The target is deoxynucleoside monophosphate kinase from an uncultured Caudovirales phage.

Target sequence: MLIGLSGYAQSGKDTVAKFLVDNHGFERIAFADKIKELLYEMNPTVGFEYDGGGWDLRYVVDRDGWDVAKLDPEVRRLLQDLGVGARKVFGDNHWVVEALKFLDRDKNYVITDVRFQNEADWIKSVYSGSVWRVERTGVDAVNNHISEHDLDNWDFDAYIHNNSTLEDLEFAVKTTLMARI

Starting binder: MKLVATVKSDDFYFSLEETDDGKYDVYFKDKDGYDVYFEIDSDDEEKLEIVLRAFFRSLRYAQR

Every structure and outcome here is a computational prediction, not a measurement.

## Round 1

Is predicted binding gained or reduced with Arg53→Gly in the binder's helix?

Result: Neither; it is about unchanged. Arg53 rests against the target's Met178, a contact that seems dispensable, though the variant cannot be placed reliably. The starting design stays.

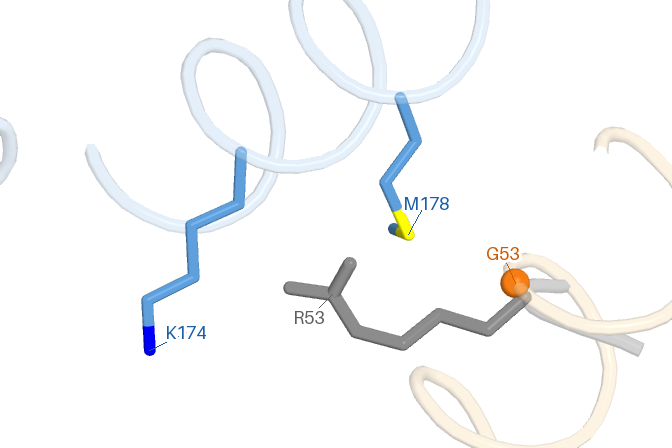
Arg53→Gly near the target's Lys174 and Met178, with the old side chain gray, the new orange and target residues blue. Here and below, any dashes link polar atoms that lie close in one sampled model; only those that persist from model to model count as bonds in the text.

## Round 2

Would one expect Arg60→Lys, farther along the helix, to bind less well than the starting design?

Result: No, comparable binding is expected. Arg60 lies against the target's Ile181. Lysine is also long and positive, which may explain the tie, but its placement is uncertain. Arginine stays.

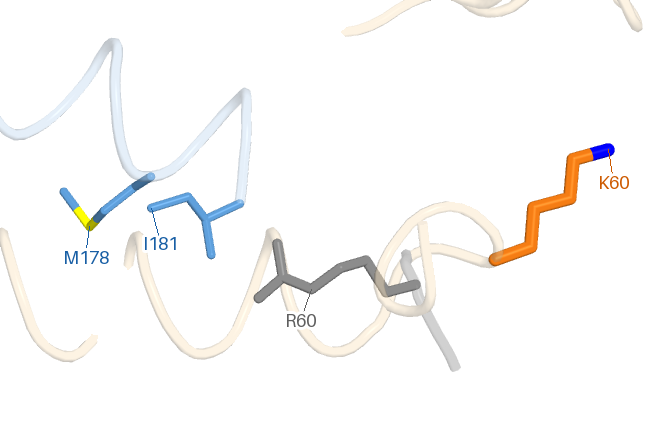
Arg60→Lys, overlaid on the earlier pose, near the target's Met178 and Ile181.

## Round 3

What does Val4→Thr + Phe12→Trp, in the binder's first and second strands, do to predicted affinity?

Result: It leaves it about unchanged. Val4 touches the target's Ala172 and hydrogen-bonds to its His161 through the backbone, as threonine also could. Phe12 only grazes the target's Ala179. The variant's pose is unclear, and neither mutation is kept.

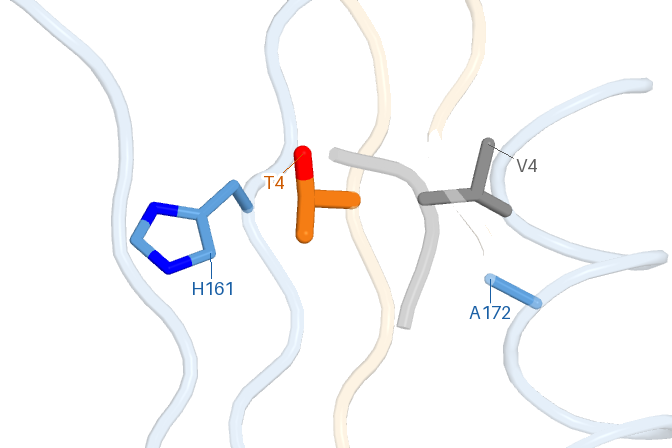
Val4→Thr beside the target's His161 and Ala172.

## Round 4

If Ala5→Leu + Val7→Ile were made in the first strand, would predicted binding suffer?

Result: No, it would improve greatly. Ala5 hardly reaches the target, whereas leucine meets its Ile160, Ala172 and Thr175, probably filling space between a target strand and helix. Binder position 7 moves from the target's Thr176 and Ala179 to its Ala158. Although binder Lys8 loses a salt bridge and backbone bonding, the pair is carried forward, with the credit shared.

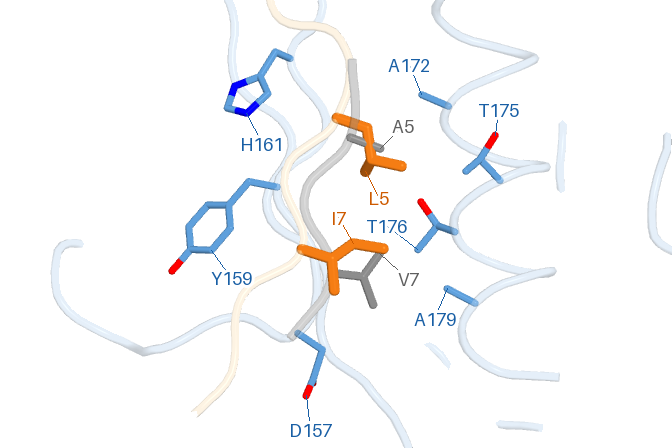
Ala5→Leu + Val7→Ile among target residues including Tyr159, Ala172, Thr175 and Thr176.

## Round 5

Is predicted binding gained or reduced with Glu45→Ile in the helix?

Result: Greatly reduced. Glu45 leans on the target's Phe171, but isoleucine finds no lasting contact and the binder docks differently. Extra hydrophobicity apparently cannot replace glutamate's reach or charge, so glutamate stays.

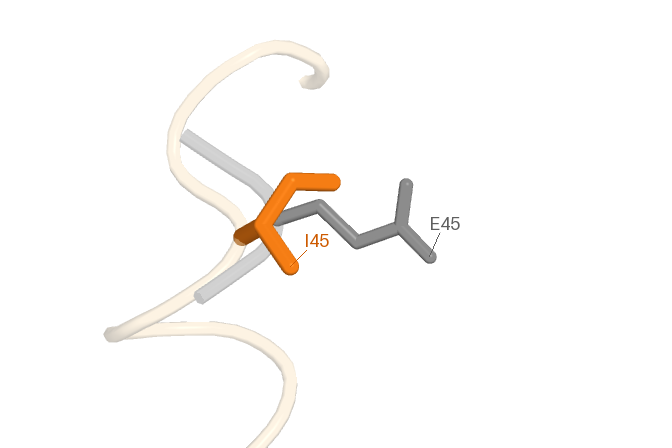
Glu45→Ile, with the old binder overlaid on the new pose and no target residue close enough to draw.

## Round 6

Would one expect Thr6→Ser + Ile7→Val to bind less well than the best design so far?

Result: Yes, much weaker binding is expected. Thr6 pairs with the backbone of the target's Tyr159 and hydrogen-bonds to its His161, while Ile7 touches its Ala158. With a methyl group gone from each, both lose steady contact and the binder shifts. The pair is dropped.

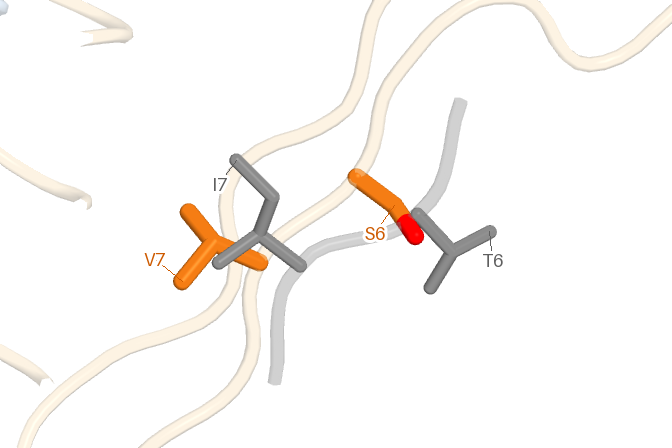
Thr6→Ser + Ile7→Val, with the old binder overlaid on the new pose and no target residue within drawing range.

## Round 7

What does Leu16→Thr + Arg53→Ile do to predicted affinity?

Result: It lowers it sharply, and no dependable pose emerges. Leu16, in the second strand, covers the target's Phe171, and Arg53 its Met178. Since glycine is tolerated at 53, suspicion falls on the smaller, polar threonine, though isoleucine may also hurt. Both are discarded.

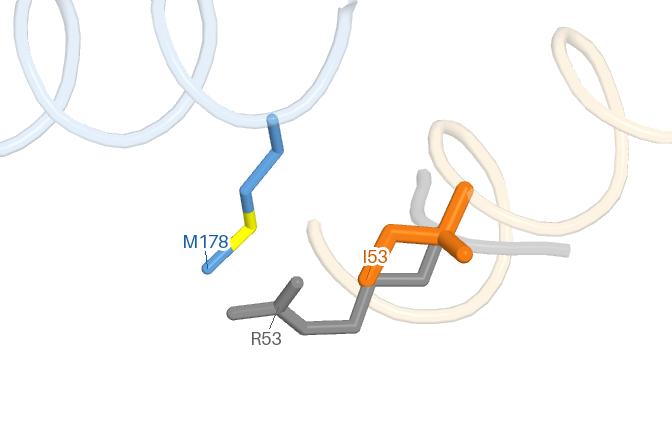
Arg53→Ile beside the target's Met178.

## Round 8

If Val4→Leu were made, would predicted binding suffer?

Result: No, it would improve. Leucine keeps valine's backbone bonding to the target's His161 and its contact with the target's Asp168. Binder Leu5 now reaches the target's Thr176, and binder Leu16 its Thr175, suggesting a snugger fit overall. Leu4 is kept.

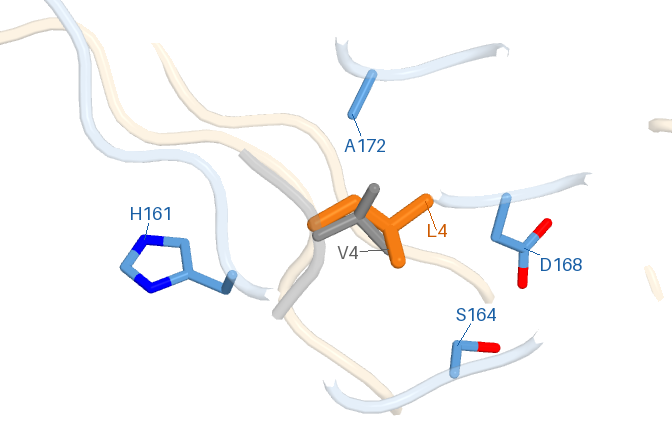
Val4→Leu among the target's His161, Ser164, Asp168 and Ala172.

## Round 9

Is predicted binding gained or reduced with Glu18→Leu + Phe56→Tyr?

Result: Greatly reduced. Leucine removes a like-charge pairing with the target's Asp168 but makes little contact. Phe56 sits on the target's Thr175, Met178 and Ala179, whereas tyrosine only brushes its Ala179 and Arg180. The hydroxyl may suit this largely nonpolar patch poorly, though neither mutation is tested alone. Both are dropped.

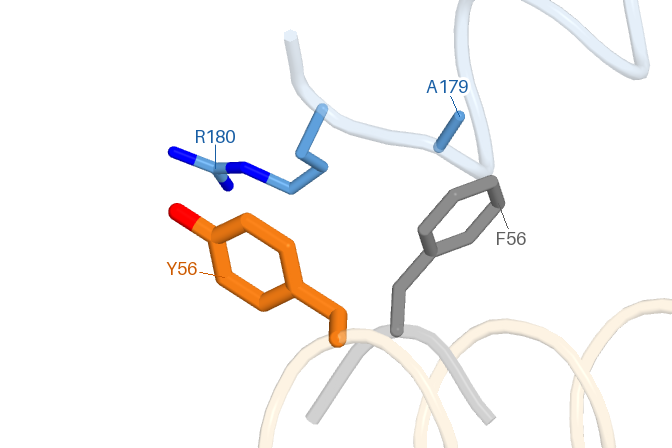
Phe56→Tyr near the target's Ala179 and Arg180, with the old binder overlaid on the new pose.

## Round 10

Would one expect Leu3→Asp + Leu48→Phe to bind less well than the best design so far?

Result: Yes, weaker binding is expected. Binder position 3 still touches the target's His161, and position 48 its Phe171, so the contacts do not explain the decline. Both leucines stay.

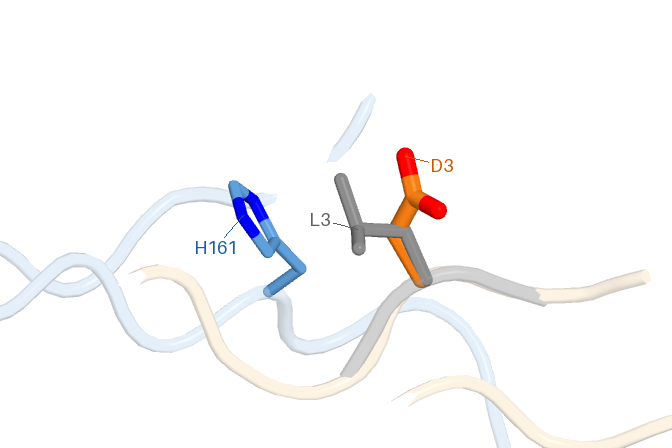
Leu3→Asp beside the target's His161.

## Round 11

What does Leu4→Val + Ile7→Val do to predicted affinity?

Result: It lowers it steeply, leaving the pose uncertain. Both shortened residues have target partners to lose: Asp168 for Leu4, and now Ile181 for Ile7. Leu5 remains, so it seems insufficient without these larger neighbours. The pair is dropped.

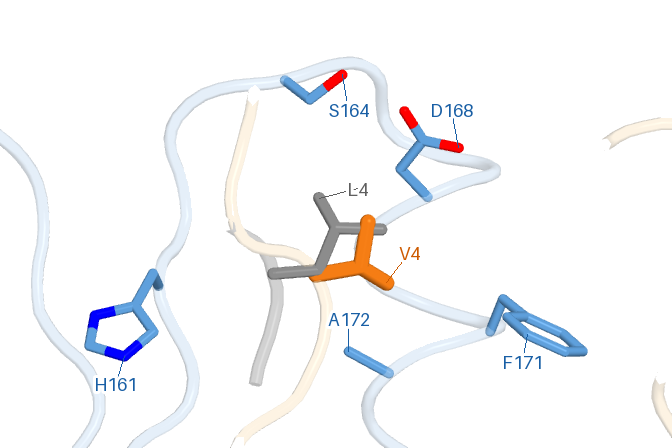
Leu4→Val, overlaid on the earlier pose, near the target's His161, Asp168 and Ala172.

## Round 12

If Lys2→Thr + Asp11→Asn were made, would predicted binding suffer?

Result: No, it would improve. Binder position 2 trades the target's Ser164 for its Asn163, while position 11, in a loop, has no stable contact before or after. These small changes offer no clear explanation. Both mutations are kept.

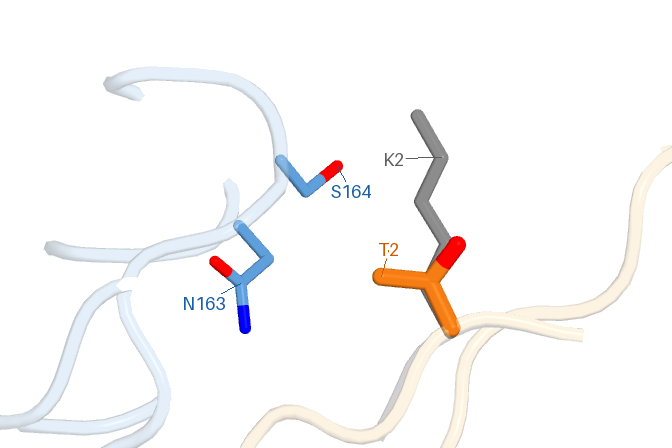
Lys2→Thr beside the target's Asn163 and Ser164.

## Round 13

Is predicted binding gained or reduced with Leu52→Tyr + Arg53→Tyr?

Result: Greatly reduced. Leu52 spans the target's Phe171 and Met178, but tyrosine keeps only Met178, and binder position 53 loses its hold there. Binder Glu49 also loses its salt bridge to the target's Lys174. Two bulky rings may keep the helices from nesting, and neither is kept.

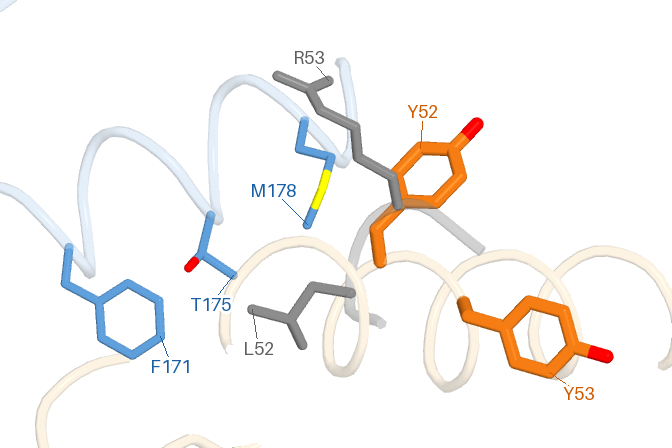
Leu52→Tyr + Arg53→Tyr near the target's Phe171, Thr175 and Met178.

## Round 14

Would one expect Lys8→Glu + Leu16→Pro to bind less well than the best design so far?

Result: Yes, far weaker binding is expected, with no trustworthy pose. Lys8 only skims the target's Phe156 and Asp157, though glutamate could repel the latter. Proline may both uncover the target's Phe171 and disrupt the binder's second strand. Both are discarded.

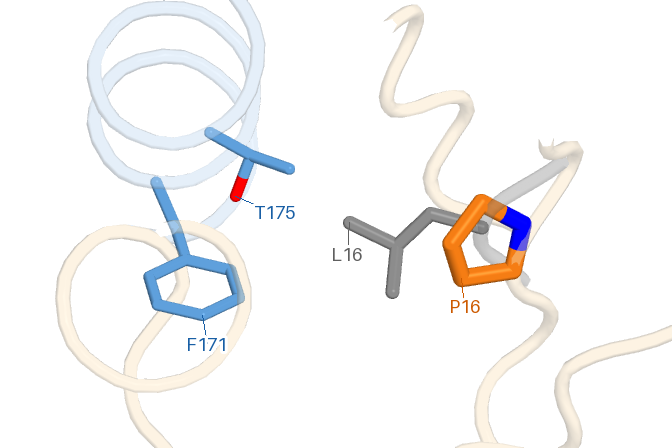
Leu16→Pro, overlaid on the earlier pose, near the target's Phe171 and Thr175.

## Round 15

What does Thr6→Glu + Glu18→Lys do to predicted affinity?

Result: It raises it. Glu6 preserves threonine's hydrogen bonds to the target's Tyr159 and His161. Lys18 gives up a hydrogen bond to the target's Ser164 but turns a like-charge pairing with its Asp168 into a salt bridge. That is a plausible cause, though it is not tested alone. Both are kept.

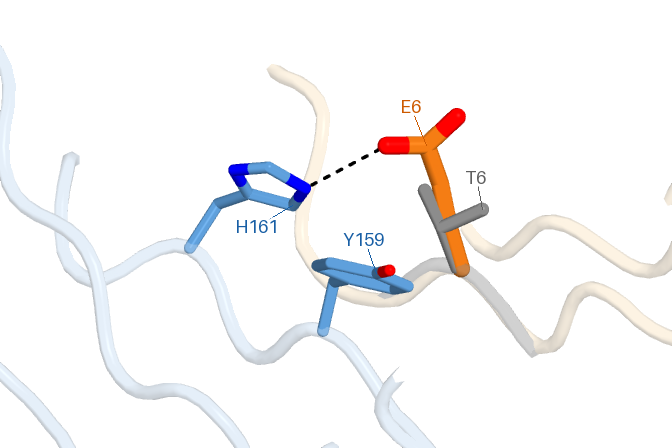
Thr6→Glu beside the target's Tyr159 and His161.

## What this target wants

The best design combines rounds 4, 8, 12 and 15. It is predicted to bind far better than the start, with a confidently modelled interface.

Final binder: MTLLLEIKSDNFYFSLEKTDDGKYDVYFKDKDGYDVYFEIDSDDEEKLEIVLRAFFRSLRYAQR

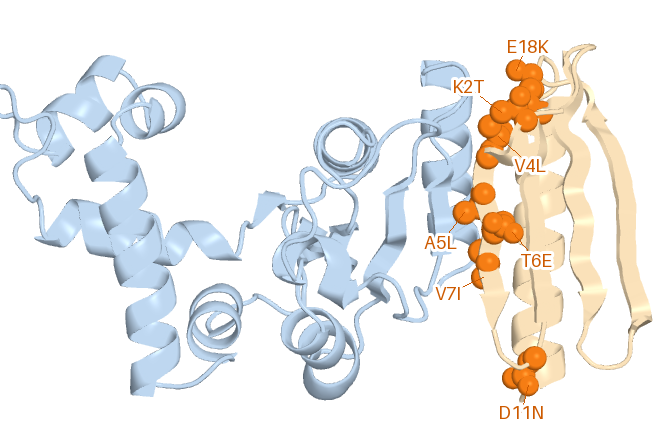
The final complex, target pale blue and binder pale orange, with side chains that differ from the start as orange spheres.

The predictions favor a first strand that pairs through the backbones of binder residues 4 and 6 with the target's His161 and Tyr159. That strand does best with sizeable aliphatic side chains (Leu4, Leu5 and Ile7) and a hydrogen-bonding one at 6.

The target's helix, around Phe171, Thr175 and Met178, is best covered by the binder's hydrophobic Phe14, Leu16, Leu48, Leu52 and Phe56. Complementary charges border this patch: binder Lys18 faces the target's Asp168, and binder Glu45 and Glu49 face its Lys174.

The predictions argue against isoleucine at binder position 45. With less certainty, since these mutations come in pairs, they also argue against valine at 7, threonine or proline at 16, and tyrosine at 52, 53 or 56.